Nanobody swaps against Cas2

The target is the CRISPR-associated endoribonuclease Cas2, with the sequence: MLILVTYDVRTSSIGGTKRLRKVSKICQNYGQRVQNSVFECIVDSAQFTELKYTLEKTIDVQEDSLRFYRLGENHKNKVTHIGTKESIDIEDPLIF

The starting nanobody, numbered sequentially rather than by an antibody scheme, is: QVQLAETGGGLVQPGGARTLSCAASESLNRFLFVGWYRQAPGKPRELVAEILVIGGTFYGDSLKGRFTISRDNAANTVNLQMNNLAPEDTALYYCNADGFSGRDDPDYWGQGTQVTVSS

Predicted structure:
Amino acid sequence: MLILVTYDVRTSSIGGTKRLRKVSKICQNYGQRVQNSVFECIVDSAQFTELKYTLEKTIDVQEDSLRFYRLGENHKNKVTHIGTKESIDIEDPLIF
Amino acid sequence: QVQLAETGGGLVQPGGARTLSCAASESLNRFLFVGWYRQAPGKPRELVAEILVIGGTFYGDSLKGRFTISRDNAANTVNLQMNNLAPEDTALYYCNADGFSGRDDPDYWGQGTQVTVSS
Repeated sequence: MLILVTYDVRTSSIGGTKRLRKVSKICQNYGQRVQNSVFECIVDSAQFTELKYTLEKTIDVQEDSLRFYRLGENHKNKVTHIGTKESIDIEDPLIF
Repeated sequence: QVQLAETGGGLVQPGGARTLSCAASESLNRFLFVGWYRQAPGKPRELVAEILVIGGTFYGDSLKGRFTISRDNAANTVNLQMNNLAPEDTALYYCNADGFSGRDDPDYWGQGTQVTVSS
């Protein structure tokens, strides 16, 4: 399934820069950065549960926000991209 | 308090290989990242490699695929395989363990192990 992860980490707060780095690297483990604070992640249900839990432990709920959008299994019809981007589709058989 | 112990340093000839190992007093799986940094004399400490608890790996830009980080869960170690070593790789290599950082997770550092690449 395709999950869109968006986040806003308050970098001016105590530990904010460190939390931003951690959030970014957690998301990179599951997917591709498509905007500065936006990732597209191709995951199953167990991986989605793991992604959610890991990010929730990492953010500061008093300072930061985190959103998950479930785009489902047929995501190609739900996403339009304009501008610069990687041309490789994660579901494409050319990806290892 | 978590204690990290580095092993595997020493003198090596150019083109040689070496494996560093980081062991911890607690399960390394409690940390979000475990990895390796290095510091050469007169230079800032830099990232060499790190591995997420969930398996992803990240490398410093200058290493060009010569180094590989791995986790050995049975031994409770994180290992750095270094290949094709050059004099510029001479540094003190530190293990770092960095927790989930909500509000309360400090990171931990080992004392370091010296790798010296002779000319």

Every structure here, and every gain, loss or tie in binding, is a computed estimate rather than a measurement.

1. Relative to the baseline (the best design so far, here the starting nanobody), would glycine in place of its Glu50, aspartate in place of Gly102 and glutamine in place of Asp107 be expected to raise or lower binding? Result: Lower it, most likely. The design has no reliable placement on the target. Glu50, in CDR2, forms salt bridges with Cas2 Lys25 and Arg21, which glycine cannot do, while the other two residues, in CDR3, only graze the target. The lost charge pairing is a plausible cause, though not isolated.

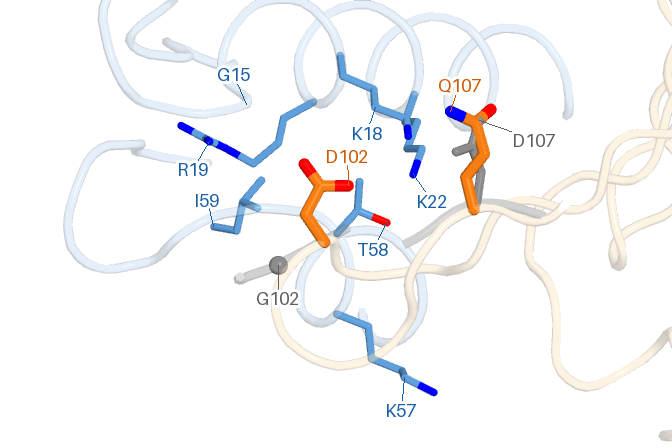
Aspartate in place of Gly102 and glutamine in place of Asp107, laid onto the earlier pose near Cas2 Lys18, Arg19 and Lys22, with old side chains gray, new ones orange and target residues blue. The close-ups each come from a single predicted structure, whose polar contacts are dashed; a bond that most other predictions lack is treated as absent in the text.

2. Compared with the baseline, does aspartate in place of Gly102, on its own, improve predicted binding? Result: Yes, it improves. Glycine only brushes Cas2 Arg19, whereas aspartate forms a salt bridge with Cas2 Lys22, and the binder's Leu52 gains contact with Cas2 Ile26. An acid seems well suited to this positively charged helix. This design becomes the baseline.

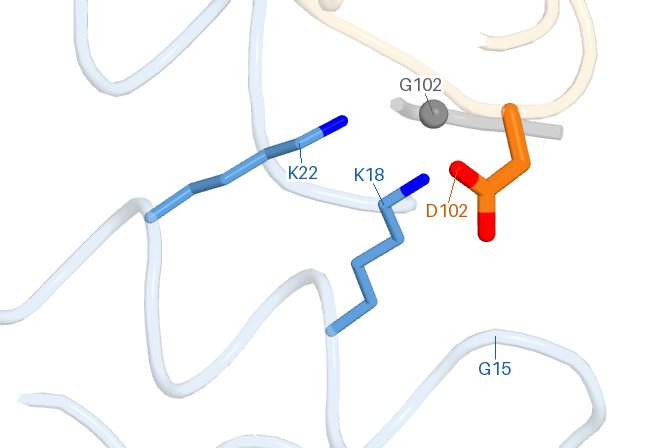
Aspartate in place of Gly102, with the old binder laid onto the new pose, near Cas2 Gly15, Lys18 and Lys22.

3. If I introduce tyrosine in place of Phe100, glycine in place of Asp102 and proline in place of Arg103, does predicted binding go down? Result: Yes, it drops. Tyrosine still lies against Cas2 Lys57, but the backbone hydrogen bond from position 100 to Cas2 Lys22 disappears. So do the salt bridges from Asp102 to Cas2 Lys22 and from Arg103 to Cas2 Asp60. Stripping these CDR3 charges may explain the decline, leaving the merits of tyrosine open.

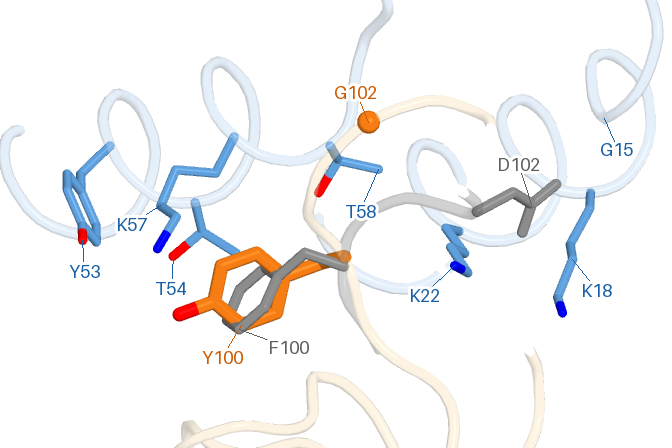
Tyrosine in place of Phe100 and glycine in place of Asp102, near Cas2 Lys22, Thr54 and Lys57.

4. Do tyrosine in place of Leu52, arginine in place of Phe100 and tryptophan in place of Asp102 help or hurt? Result: They are predicted to hurt. Tyrosine adds a hydrogen bond to Cas2 Tyr30, and tryptophan rests against Cas2 Arg19, Thr58 and Asp60. However, arginine hardly reaches the like-charged Cas2 Lys57, the salt bridge to Cas2 Lys22 is gone, and the binder's Leu32 and Phe33 also leave that lysine. The new contacts apparently fail to repay the losses.

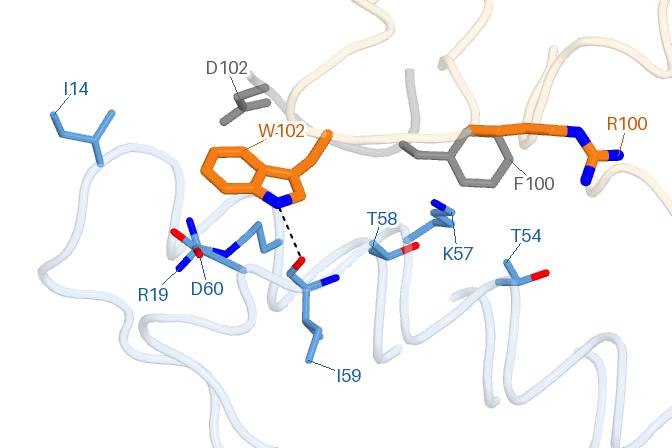
Tryptophan in place of Asp102 and arginine in place of Phe100, near Cas2 Arg19, Lys57, Thr58 and Asp60.

5. Would isoleucine in place of Leu32 and alanine in place of Glu50 be expected to raise or lower binding? Result: Lower it sharply, most likely. No dependable pose emerges. In the baseline, Leu32 of CDR1 nestles against Cas2 Lys22 and Ile26, and Glu50 pairs with Cas2 Arg21. Isoleucine branches closer to the backbone and alanine has no charge, so either swap could be responsible.

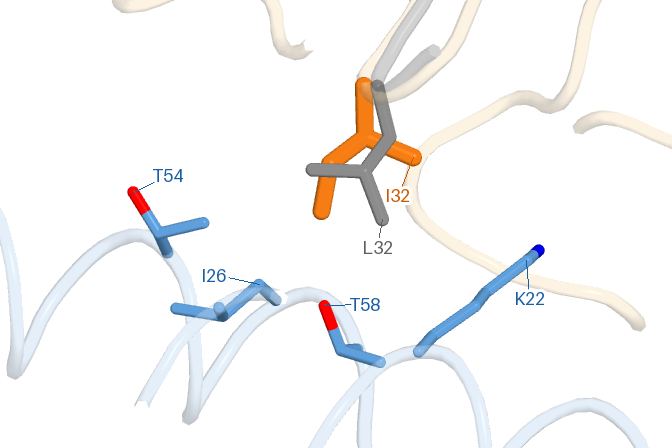
Isoleucine in place of Leu32, near Cas2 Lys22, Ile26 and Thr54.

6. Compared with the baseline, does phenylalanine in place of Leu52 improve predicted binding? Result: No, it declines. Leucine sits against Cas2 Ile26 and Asn29, but the ring settles on Cas2 Lys25 instead. With its present neighbours, the larger side chain seems unable to take over leucine's spot.

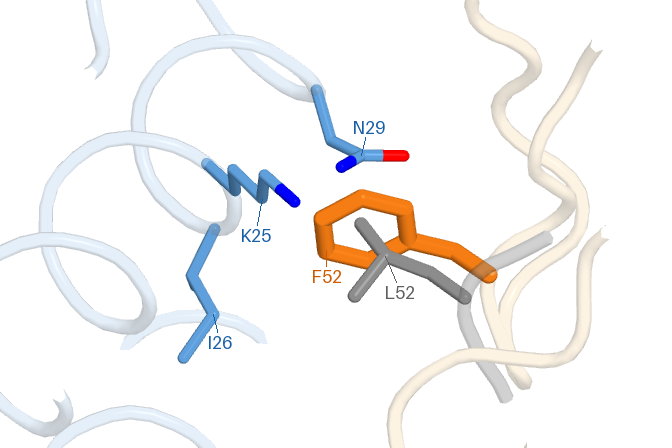
Phenylalanine in place of Leu52, near Cas2 Lys25, Ile26 and Asn29.

7. If I introduce tyrosine in place of the binder's Glu50, does predicted binding go down? Result: Yes, it drops steeply. The salt bridge to Cas2 Arg21 is no longer possible, and the nanobody finds no convincing position. This lone swap shows that the position matters. Since glycine and alanine also appear in poorer designs, missing charge is a likelier common cause than size.

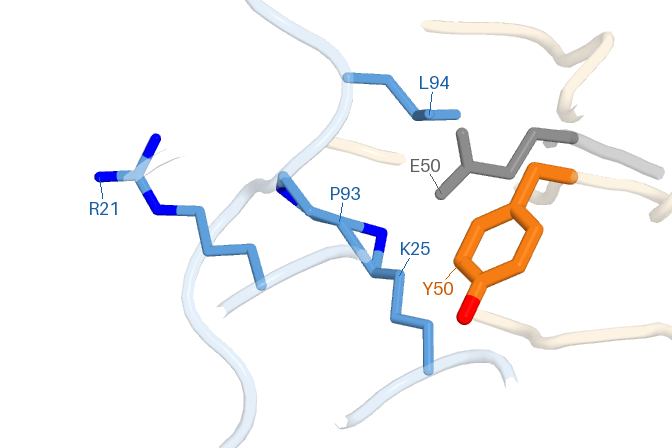
Tyrosine in place of the binder's Glu50, near Cas2 Arg21 and Lys25.

8. Do tryptophan in place of Leu52 and glutamine in place of Phe58 help or hurt? Result: They are predicted to hurt badly, leaving the binding mode uncertain. In the baseline, Leu52 covers Cas2 Ile26 and Asn29, and Phe58 covers Cas2 Lys25 and Gln28. Tryptophan may crowd the first site, while glutamine gives up a broad nonpolar face at the second.

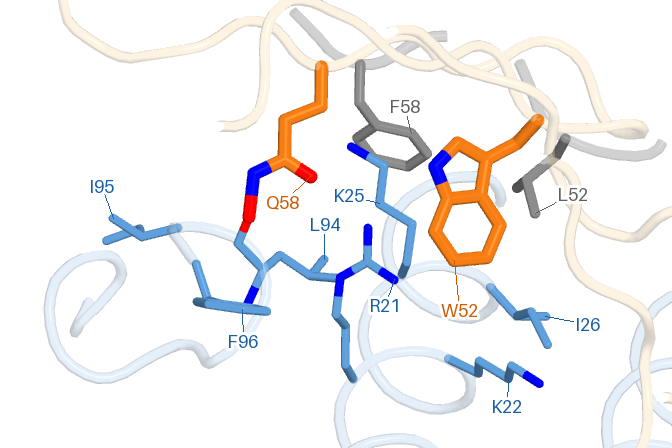
Tryptophan in place of Leu52 and glutamine in place of Phe58, near Cas2 Arg21, Lys22, Lys25 and Ile26.

9. Would serine in place of Arg30, glutamate in place of Asp98 and glycine in place of Asp102 be expected to raise or lower binding? Result: Lower it, most likely. Position 30 makes no lasting contact either way. Asp98 bridges to Cas2 Lys18 and Lys22, but glutamate here only skims the latter, and glycine forfeits the salt bridge from Asp102. CDR3 thus loses much of its charge pairing, probably the source of the decline.

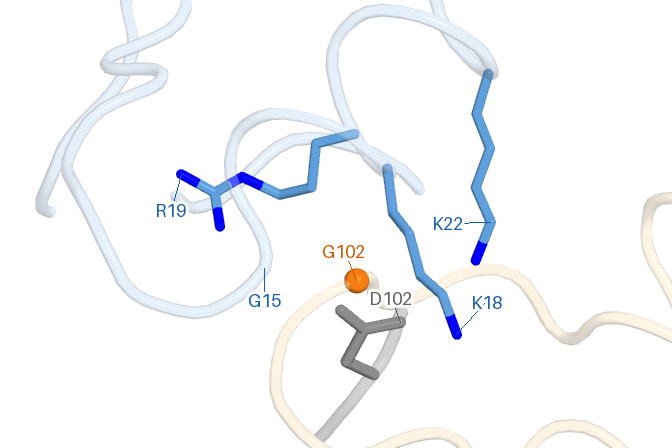
Glycine in place of Asp102, near Cas2 Lys18, Arg19 and Lys22.

10. Compared with the baseline, do tyrosine in place of Phe100 and asparagine in place of Ser101 improve predicted binding? Result: Yes, it improves. Tyrosine keeps the contact with Cas2 Lys57 and extends to Cas2 Thr54. Asparagine hydrogen-bonds to the backbone of that lysine, which serine only brushes. Together they seem to outweigh the loss of the hydrogen bond from position 100 and the salt bridge from Asp102, both to Cas2 Lys22. Asp102 now leans on Cas2 Lys18. Both swaps enter the baseline.

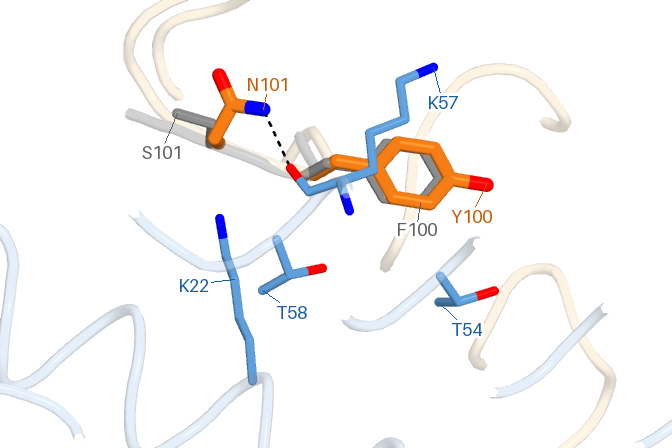
Tyrosine in place of Phe100 and asparagine in place of Ser101, near Cas2 Thr54, Lys57 and Thr58.

11. If I introduce threonine in place of Ile54, serine in place of Asn101 and serine in place of Arg103, does predicted binding go down? Result: Yes, it drops a long way. Threonine hydrogen-bonds to Cas2 Asn29 but lacks isoleucine's contact with Cas2 Tyr30. Ser101 loses the bond to the backbone of Cas2 Lys57, and Ser103 loses an already faint touch around Cas2 Asp60. Shorter side chains probably loosen both CDR2 and CDR3.

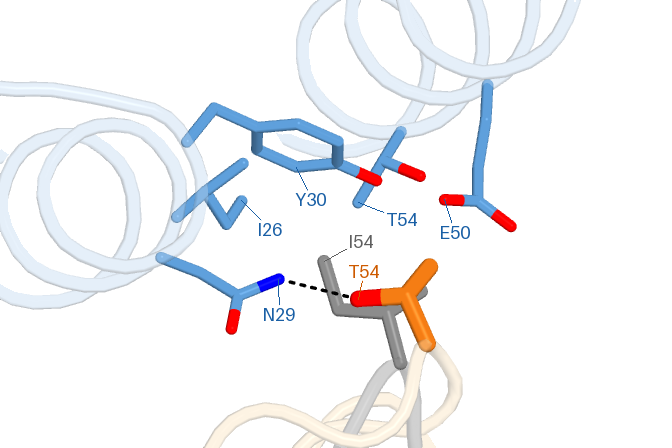
Threonine in place of Ile54, near the target's Asn29, Tyr30 and Glu50.

12. Do leucine in place of Gly56, histidine in place of Asp98 and glycine in place of Asp104 help or hurt? Result: They are predicted to hurt severely, and no trustworthy complex forms. In the baseline, Asp98 pairs with Cas2 Lys18, Arg21 and Lys22, a role that histidine cannot fill. Leucine may also disturb the Gly56 backbone hydrogen bond to Cas2 Asn29. Asp104 has no persistent contact to lose.

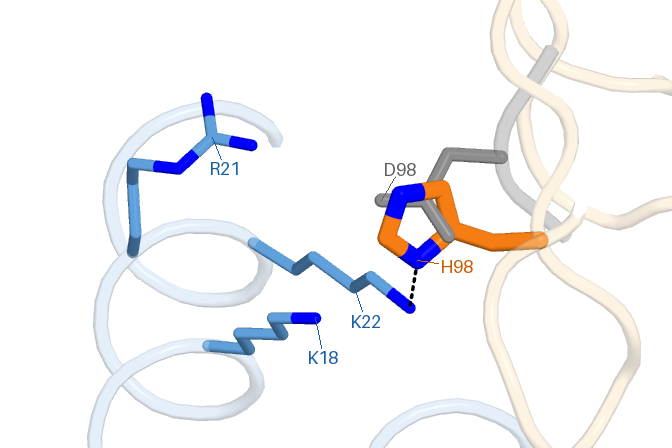
Histidine in place of Asp98, near Cas2 Lys18, Arg21 and Lys22.

13. Would phenylalanine in place of Leu32 and proline in place of Glu50 be expected to raise or lower binding? Result: Lower it greatly, most likely. The nanobody has no well-defined pose. Proline cannot form glutamate's salt bridges to Cas2 Arg21 and Lys25, and may distort the strand. That could suffice, so whether a ring fits leucine's site by Cas2 Lys22 and Ile26 remains unknown.

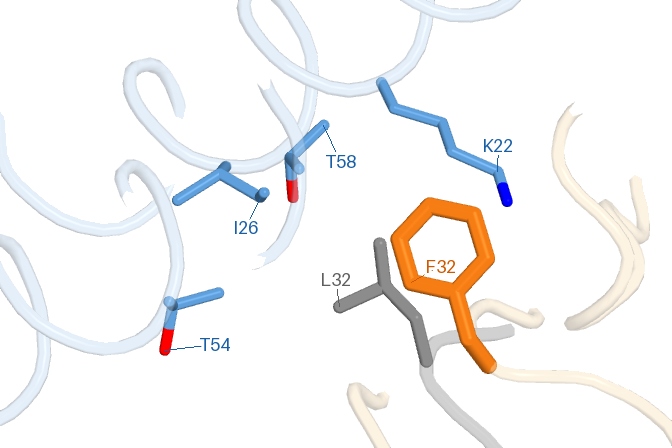
Phenylalanine in place of Leu32, near Cas2 Lys22, Ile26 and Thr54.

14. Compared with the baseline, does phenylalanine in place of Ile54 improve predicted binding? Result: No, it is about on a par. Isoleucine touches the target's Asn29, Tyr30 and Glu50. The ring keeps the last of these and trades the others for Cas2 Thr54, apparently an even exchange. The baseline keeps isoleucine.

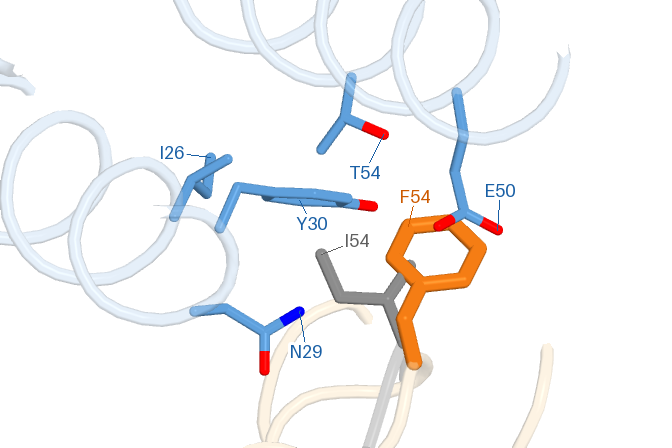
Phenylalanine in place of Ile54, near the target's Asn29, Tyr30, Glu50 and Thr54.

15. If I introduce serine in place of Arg30 and phenylalanine in place of both Leu52 and Ile54, does predicted binding go down? Result: No, it goes up. Phe54 again moves toward Cas2 Thr54, and Phe52 now spans Cas2 Ile26, Asn29, Tyr30 and Thr54. The binder's Leu32 also reaches that threonine, although some contacts go, including the Gly56 hydrogen bond and the salt bridge from the binder's Glu50 to Cas2 Arg21. Neither ring helps alone in earlier designs, so Phe54 may be making room for Phe52. Ser30 has no steady contact, but could contribute indirectly. All three swaps enter the baseline.

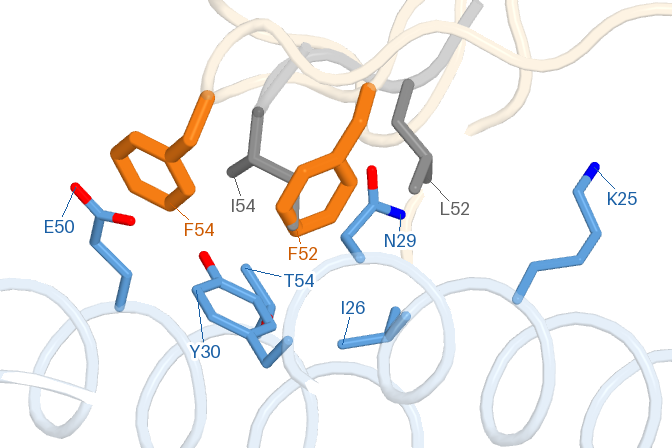
Phenylalanine in place of both Leu52 and Ile54, near the target's Ile26, Asn29, Tyr30, Glu50 and Thr54.

16. Do proline in place of Phe33, phenylalanine in place of Gly56 and phenylalanine in place of Tyr100 help or hurt? Result: They are predicted to hurt a great deal. Proline abandons the contacts with Cas2 Lys25 and Ile26, and Phe100 holds Cas2 Lys57 but not Tyr53 or Thr54. Phe56 meets Cas2 Asn29, while the binder's Phe52 slips off that residue and Cas2 Tyr30. The cluster of rings appears to come apart, with no single swap clearly to blame.

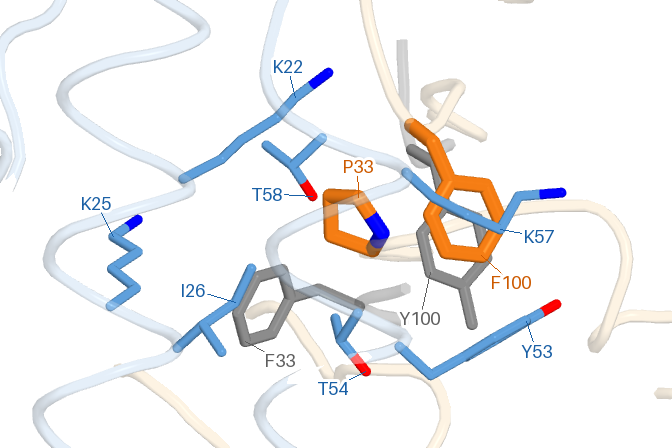
Phenylalanine in place of Tyr100 and proline in place of Phe33, near Cas2 Lys25, Ile26, Tyr53, Thr54 and Lys57.

17. Would arginine in place of Phe54 and proline in place of Gly99 be expected to raise or lower binding? Result: Lower it substantially, most likely. Arginine gains a salt bridge to the target's Glu50, but proline, which has no backbone NH, loses glycine's hydrogen bond to Cas2 Lys22. Cas2 Thr54 loses its contacts with binder positions 52, 54 and 100, and Tyr100 also leaves Cas2 Lys57. The new charge pair and a few restored CDR2 contacts seem too little compensation.

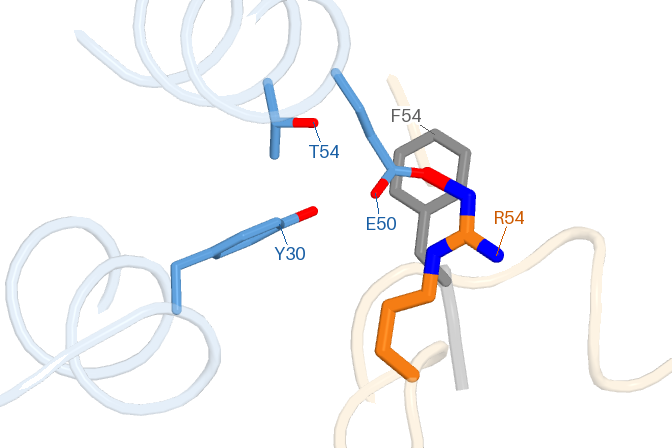
Arginine in place of Phe54, near the target's Tyr30, Glu50 and Thr54.

18. Compared with the baseline, do arginine in place of Leu32, leucine in place of Phe33 and leucine in place of Glu50 improve predicted binding? Result: No, it declines markedly, with no credible docking. The original CDR1 pair covers Cas2 Ile26 and the nearby lysines, and the binder's Glu50 bridges to Cas2 Lys25. Adding a positive charge, shrinking a ring and removing an acid could each be costly on this basic surface.

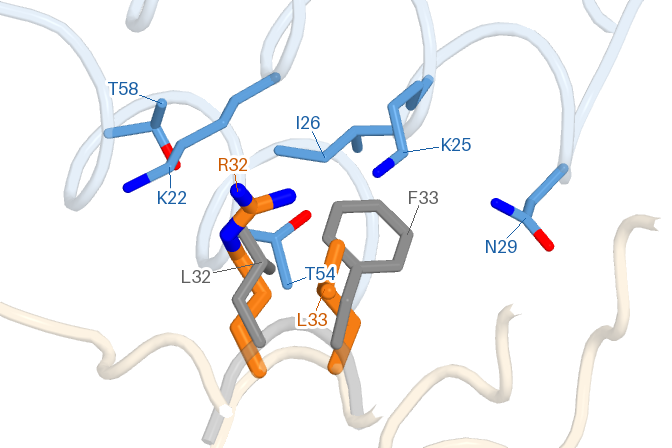
Arginine in place of Leu32 and leucine in place of Phe33, laid onto the earlier pose near Cas2 Lys22, Lys25 and Ile26.

19. If I introduce serine in place of the binder's Asn29, glutamate in place of Asp98 and serine in place of Gly99, does predicted binding go down? Result: No, it goes up. Aspartate pairs with Cas2 Lys22, whereas the longer glutamate reaches Cas2 Arg21 and Lys25. Ser99 preserves the backbone hydrogen bond to Cas2 Lys22, and position 29 stays clear of the target. The new pairing may explain the gain, but glutamate makes no such bridges in design 9, so its value seems to depend on its surroundings. All three swaps are kept.

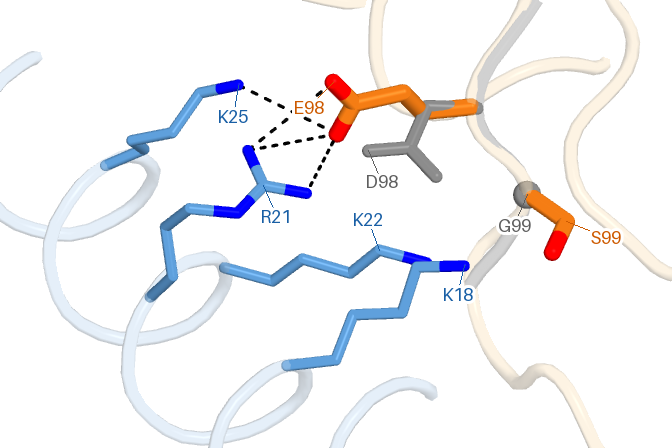
Glutamate in place of Asp98 and serine in place of Gly99, near Cas2 Arg21, Lys22 and Lys25.

Design 19 is the best overall, with a confidently modelled interface and far better predicted binding than the starting nanobody. Its sequence is: QVQLAETGGGLVQPGGARTLSCAASESLSSFLFVGWYRQAPGKPRELVAEIFVFGGTFYGDSLKGRFTISRDNAANTVNLQMNNLAPEDTALYYCNAESYNDRDDPDYWGQGTQVTVSS

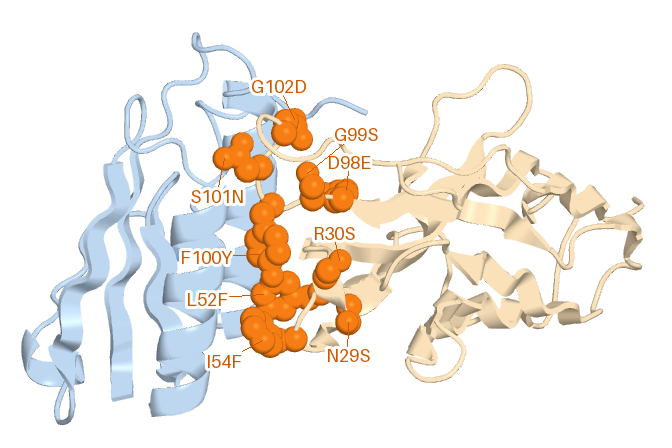
The whole final complex, with Cas2 pale blue, the nanobody pale orange and side chains that differ from the start as orange spheres.

The predictions favor acids facing the basic helix of Cas2. The binder's Glu50 pairs with Cas2 Lys25, and every design that replaces it loses a dependable pose. Glu98 reaches Cas2 Arg21 and Lys25, Asp102 pairs with Cas2 Lys18, and Asp107 with Cas2 Lys18 and Lys22. The binder's Arg103 supplies the opposite charge for Cas2 Asp60.

They also favor nonpolar and aromatic side chains across the neighbouring helical surface. Leu32 and Phe33 cover Cas2 Ile26, Phe52 and Phe54 together span the patch from there to Cas2 Thr54, and Phe58 lies on Cas2 Gln28 and Asn29. Tyr100, introduced with Asn101, rests on Cas2 Tyr53, Thr54 and Lys57. Position 99 suits a small residue that keeps its backbone hydrogen bond to Cas2 Lys22.

The predictions argue against removing the acids at binder positions 50, 98 and 102, or enlarging position 52 on its own. Designs with proline at 33, 50, 99 or 103, or arginine at 32, 54 or 100, also fare worse, though each carries other swaps that may share the blame.